Mutating a minibinder against a Paracoccaceae DUF1127 domain-containing protein

Target, the DUF1127 domain-containing protein: MRERLQSVFARWRSLKEIEALSERDLSDIGLSRAEVIDFVQMPVDSPRRLAAMAEIFGLTEAELRAEHEAYLDLLRNCGHCGARRACSETLAHADQARPADCGFCPNAAEYAARAALKAQAAR

Starting binder: QSEKTRAEIEKAREELEEMIEEAKEASPQAVIILETARHRFMKYGIDPSSFLRKLRRLLRIFFRRQ

Computed backbone of the complex, before any changes:
Amino acid sequence: MRERLQSVFARWRSLKEIEALSERDLSDIGLSRAEVIDFVQMPVDSPRRLAAMAEIFGLTEAELRAEHEAYLDLLRNCGHCGARRACSETLAHADQARPADCGFCPNAAEYAARAALKAQAAR
Amino acid sequence: QSEKTRAEIEKAREELEEMIEEAKEASPQAVIILETARHRFMKYGIDPSSFLRKLRRLLRIFFRRQ
């Protein structure tokens, strides 16, 4: 197991602090409790993994971030991903990977759809 | 009144940008939270008067020292 005991305690303490914030306080800063919990529990490398995977489909990180709420949807899917081992193996050889090799990724269909639209617009 | 509110919004935006830059050195999770708060602050016209104070309270979970 790569996760250290200190990291487990830090996450547990963070969840307790999030539970102590009122819905009003979160609403006043434009957030919901559920999404703050998602962000806090997100693996720290999810943004990097997301960008690297999207590059296999021909999408840049800047393109993904152009619409913030859509970017958050991709990030949420990546943060809840149960296929991190397959992701790591693919990314270790990313220069040889093809979109067809990425069926494990919860965002693969969306990356493929955006890549198809991007390729069509470039013609 | 309108000018005062605009000044408060701009000050909050400037401080928020500084917080985002600081967070880049600490936590990808903090960056995402701050960027989301920034986006919605600008998009929905959230009241600036207590926005930063409440946001800083949330972010203590990422900058906590022991």
């Amino acid at each position: 197991m790569r996760e250290r005991l200190q990291s487990v305690f830090a996450r547990w303490r963070s969840l307790k602090e999030i539970e102590a914030l009122s819905e009003r306080d979160l609403s006043d800063i434009g957030l919901s409790r559920a999404e703050v919990i998602d962000f806090v529990q997100m693996p720290v490398d999810s943004p990097r993994r997301l960008a690297a995977m999207a590059e296999i489909f021909g999408l840049t990180e800047a393109e993904l971030r152009a619409e913030h709420e859509a970017y958050l949807d991709l990030l949420r899917n990546c943060g809840h991903c149960g296929a991190r081992r397959a992701c790591s193996e693919t990314l270790a050889h990313a220069d040889q990977a093809r979109p067809a090799d990425c069926g494990f990724c919860p965002n693969a269909a969306e990356y493929a759809a955006r890549a198809a639209l991007k390729a069509q617009a470039a013609r | 009144q309108s000018e005062k509110t605009r000044a408060e919004i701009e000050k909050a935006r400037e401080e928020l940008e500084e917080m985002i830059e600081e967070a880049k050195e600490a936590s990808p999770q903090a960056v995402i939270i701050l960027e989301t708060a920034r986006h919605r602050f600008m998009k929905y016209g959230i009241d600036p008067s207590s926005f930063l104070r409440k946001l800083r309270r949330l972010l203590r979970i990422f900058f906590r020292r022991q």

None of these binders was made or tested, and all structures and binding effects are computed predictions.

With I33D+R57T+F62I introduced, the predicted verdict was a large impairment. In the starting binder, the first parent sequence, Ile33 had rested against target Phe39, Phe62 against Val40, and Arg57 had formed a salt bridge with Asp25. The variant could not be placed reliably on the target. A charge beside an aromatic ring and a lost salt bridge were both plausible causes.

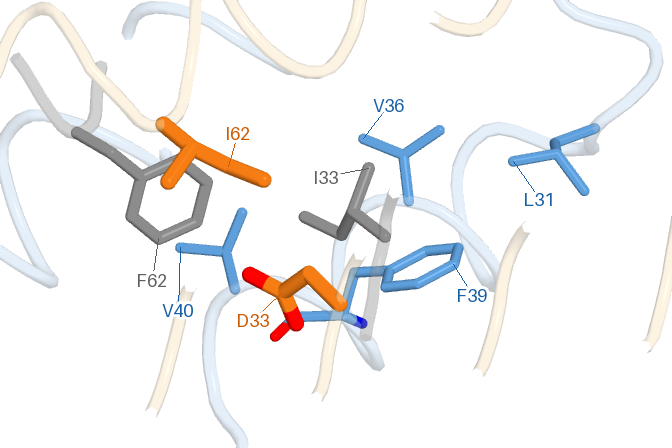
I33D and F62I near target Phe39 and Val40, with old side chains in gray, new ones in orange and target residues in blue. Dashes in these pictures mark polar contacts in a single prediction; the discussion ignores those that don't recur across predictions.

E35I+K54E+L55F seemed to diminish predicted affinity sharply, and the binding geometry became uncertain. Binder Glu35 had paired with target Arg65, Lys54 with Asp25 and Asp28, and Leu55 had touched Ile29. Isoleucine cannot form a salt bridge, and glutamate would be expected to repel the two aspartates, although neither effect was isolated.

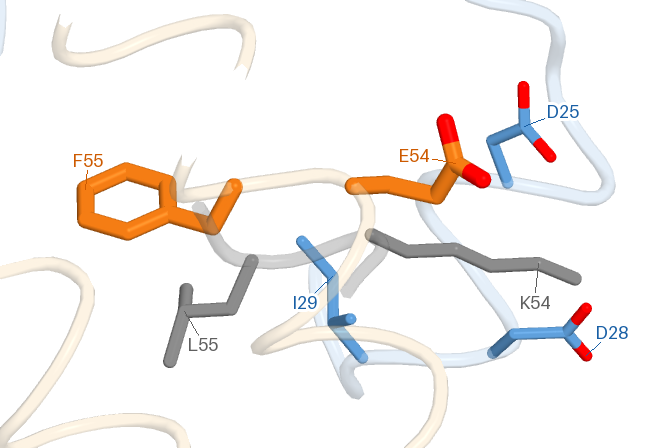
K54E and L55F, overlaid on the parent's pose, near target Asp25, Asp28 and Ile29.

For this binder, P28V+Q29H+L59I was predicted to help binding. Binder Pro28 had touched target Val44, while Val28 also reached Pro47. Gln29 had hydrogen-bonded to the backbone of target Met42, and His29 added the backbones of Phe39 and Val40. Position 59 had no lasting contact with either side chain. Wider nonpolar contact and better backbone bonding probably contributed, and this variant became the parent sequence.

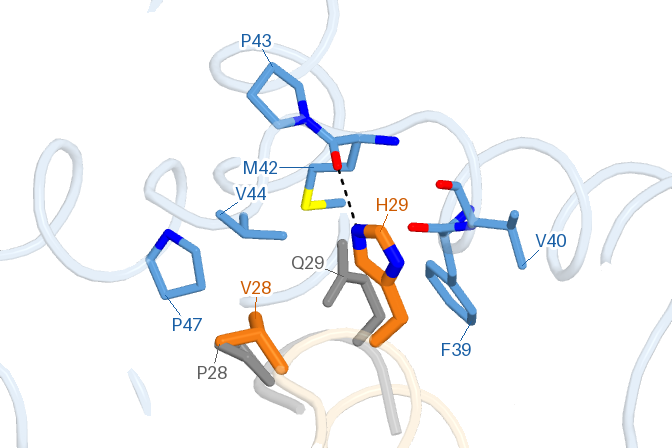
P28V and Q29H beside target Phe39, Val40, Met42, Val44 and Pro47.

In the I46L+S50R+F62I variant, modelled binding was about as strong as in the parent. In a binder loop, Leu46 settled against target Ile29, which Ile46 had only grazed, and Arg50 gained a salt bridge with Asp28. Ile62 kept the contact with target Val40. Losses elsewhere, including the His29 hydrogen bond to target Phe39, may have offset the gains. The parent was kept.

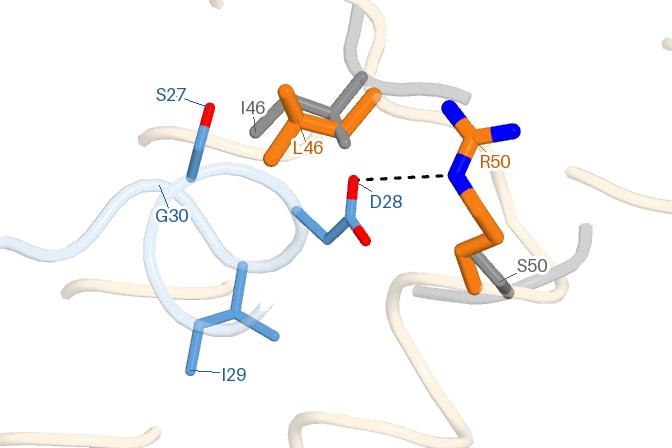
I46L and S50R near target Asp28, Ile29 and Gly30.

E35P+R40K+R64S rendered the binder far less potent in the prediction, with no dependable bound arrangement. Binder Arg40 had bonded to the backbone of target Gly30 and paired with Glu35 and Glu69, a network that lysine might struggle to span. The binder's own Glu35 and Arg64 gave up the charges that had met target Arg65 and Glu17, and proline probably strained the second helix.

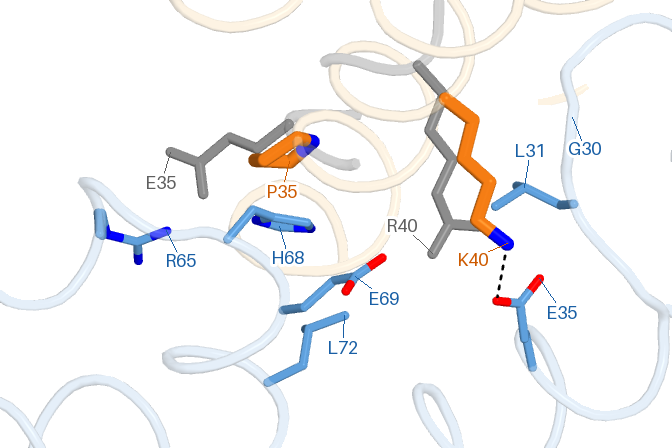
E35P and R40K near target Gly30, Glu35, Arg65 and Glu69.

When V31L+Q66N was introduced, the computed verdict was essentially no change. Binder position 31 had no stable target contact before or after, and the terminal Gln66 had only brushed target Arg13, so little was at stake. Neither mutation was retained.

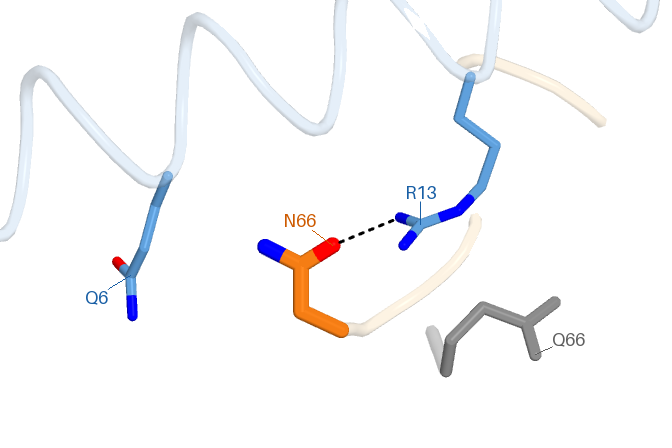
Q66N near target Gln6 and Arg13.

I33L+K54N seemed to lower predicted affinity. Binder Leu33 still met target Phe39, but Asn54 offered a hydrogen bond to Asp28 and contact with Asp25 where lysine had formed salt bridges with both. His29 also lost its hold on target Val40. The result suggested that this acidic patch preferred a positive charge to a neutral polar group.

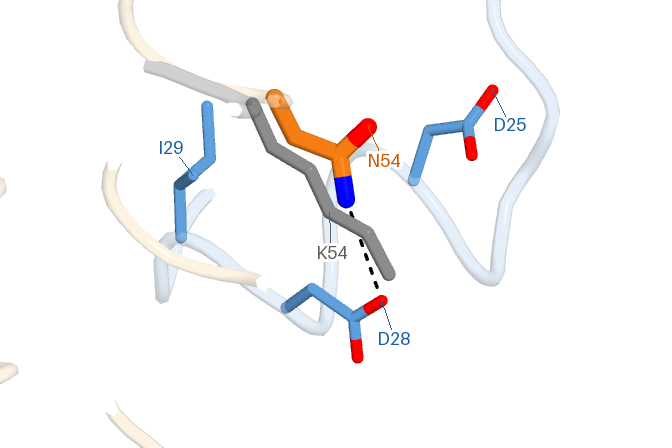
K54N facing target Asp25, Asp28 and Ile29.

For this binder, F62I+R65M was expected to help binding. Ile62 touched target Val40, as phenylalanine had. Binder Arg65 had made no persistent contact, whereas Met65, at the end of the third helix, nestled against target Arg11, Ser14, Leu15 and Val40. A flexible nonpolar chain probably suited this site better than a positive charge near Arg11, though R65M was not tried alone. This variant became the parent sequence.

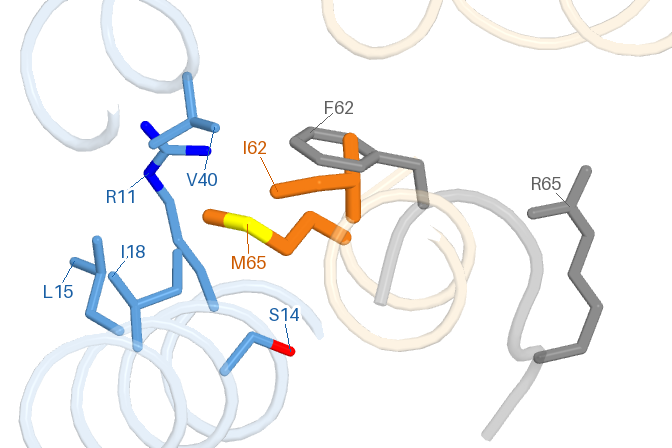
R65M and F62I near target Arg11, Ser14, Leu15 and Val40, with the earlier binder overlaid on the new pose.

In the I32Y+I46L+M65A variant, predicted binding was weaker than in the parent. Binder Tyr32 kept isoleucine's contacts with target Phe39 and Leu75, reached Pro47, and hydrogen-bonded to Arg65 and Tyr71. Leu46 again met target Ile29. Ala65, however, only skimmed target Ala10 and Ser14, and His29 lost its hydrogen bond to Val40. Vacating the methionine site may have outweighed the added contacts.

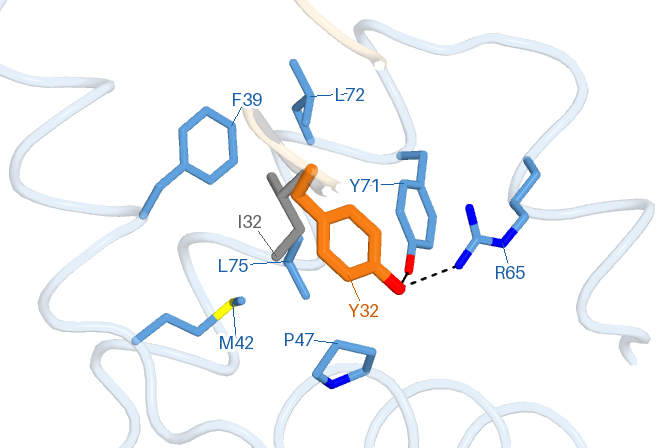
I32Y among target Phe39, Pro47, Arg65, Tyr71 and Leu75.

Q1M+S50R left the binder about equally potent in the model. Binder position 1 stayed clear of the interface. Arg50 turned serine's glancing contact with target Asp28 into a salt bridge but also approached the like-charged Arg24. The parent was unchanged.

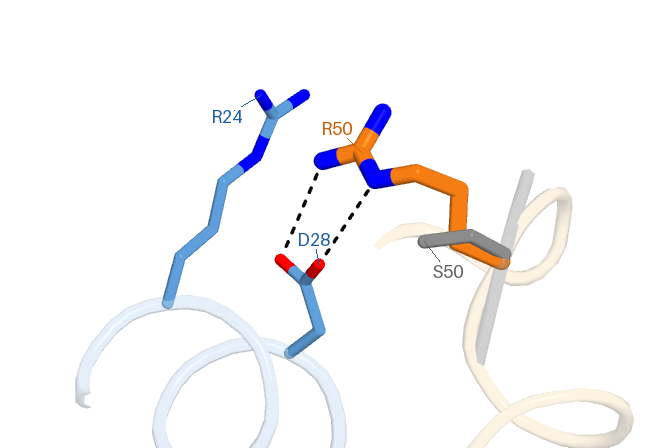
S50R near target Arg24 and Asp28.

With L55F+R57H+I62L introduced, the predicted verdict was severe impairment. Binder Phe55, His57 and Leu62 only grazed target Ile29, Leu21 and Val40, respectively, where the parent's residues had sat snugly. The salt bridge to target Asp25 vanished, and binder Leu58 and Met65 lost contact with Val36 and Arg11. The third helix apparently fitted less well along much of its length.

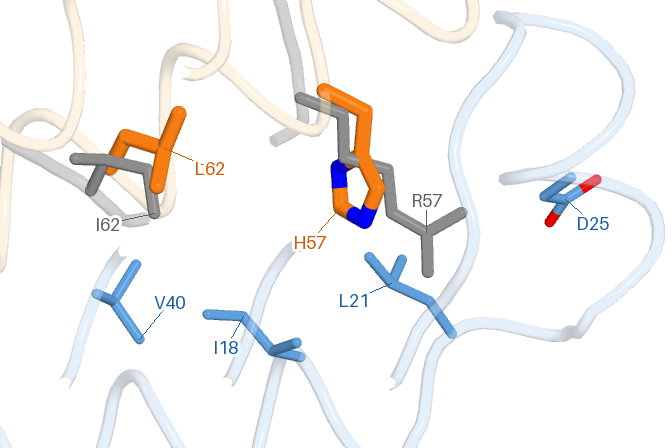
R57H and I62L near target Leu21, Asp25 and Val40.

S50R+R64K seemed to leave computed affinity intact. Binder Lys64 preserved arginine's salt bridge with target Glu17. Arg50 again paired with target Asp28 without benefit, perhaps because binder Lys54 already engaged that aspartate. The parent was kept.

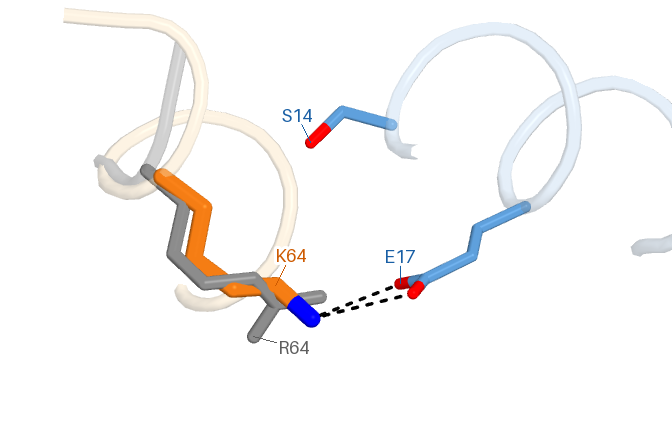
R64K beside target Ser14 and Glu17.

For this binder, K11E+I33T was roughly binding-neutral in the prediction and was not adopted. Position 11, in the binder's first helix, made no regular target contact. Thr33 touched target Phe39 more lightly than isoleucine had, and His29 lost a hydrogen bond. New contacts from binder Ile32 to target Tyr71 and Leu72, and from Thr36 to Phe39, may have compensated.

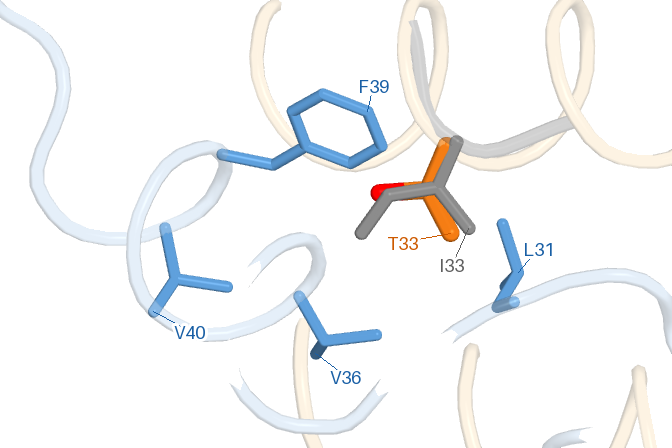
I33T near target Leu31, Val36, Phe39 and Val40.

In the I33T+S50R+R64K variant, expected binding was about as strong as in the parent, which again stayed. This time binder Thr33 lay properly against target Phe39, joined by Thr36, although His29 lost its bond to that residue's backbone. Arg50 and Lys64 paired with target Asp28 and Glu17. Position 33 thus appeared to tolerate a small, uncharged polar side chain.

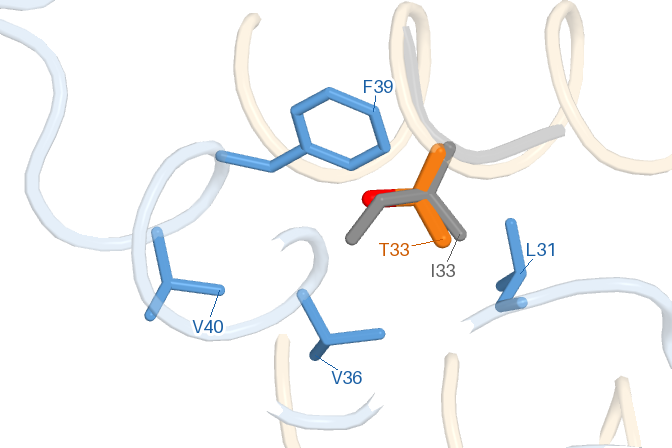
I33T beside target Leu31, Val36, Phe39 and Val40.

R57K+I62L rendered the binder less potent in the model. Binder Lys57 still leaned on target Leu21 but lacked arginine's salt bridge with Asp25, so charge alone was apparently insufficient. Leu62 kept the contact with target Val40, while Met65 lost Leu15. Either arginine's reach or isoleucine's shape could have mattered.

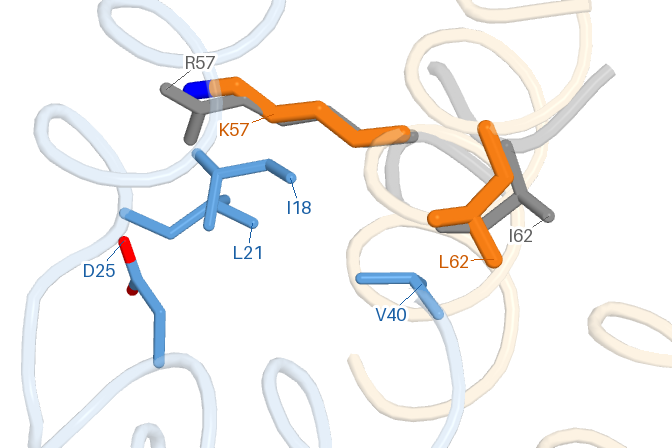
R57K and I62L near target Leu21, Asp25 and Val40.

When A7R+R64K was introduced, the predicted verdict was no appreciable change. Binder position 7 lay outside the interface, and Lys64 once more maintained the salt bridge with target Glu17. The parent was retained.

The best design therefore carried P28V+Q29H+L59I+F62I+R65M. It had a confidently modelled interface and was predicted to bind far better than the starting binder.

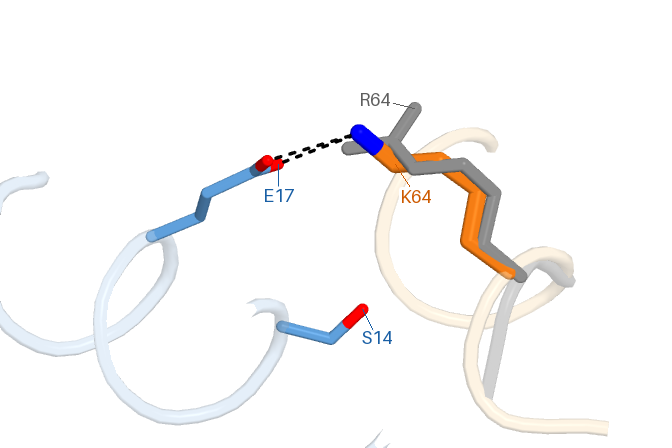
R64K facing target Ser14 and Glu17.

Final binder: QSEKTRAEIEKAREELEEMIEEAKEASVHAVIILETARHRFMKYGIDPSSFLRKLRRLIRIIFRMQ

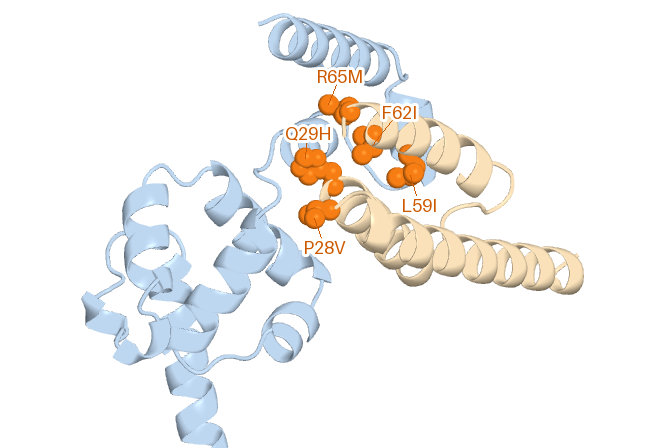
The final complex, with the target in pale blue, the binder in pale orange and the mutated side chains as orange spheres.

The predictions favored nonpolar contact from the binder's second and third helices, flanked by matched charges. On the second helix, that meant Val28 against target Val44 and Pro47, His29 bonding to the backbone around Val40, and Ile32 and an uncharged residue at 33 against Phe39. Binder Glu35 and Arg40 supplied salt bridges, while Thr36 and His39, never varied, met target His68.

On the third helix, the favored design placed Phe51, Leu55 and Leu58 against target Ile29, Ile61 against Ile18 and Leu21, Ile62 against Val40, and a long nonpolar Met65 beside Leu15. Target Asp25 and Asp28 were best met by binder Lys54 and Arg57, and Glu17 by either arginine or lysine at 64. Arginine at 50 and mutations away from the interface brought no evident gain. The predictions argued against aspartate at 33, losing the charges at 35 or 54, replacing Arg40 or Arg57, phenylalanine at 55, leucine at 62 and alanine at 65, although each was seen only alongside other mutations.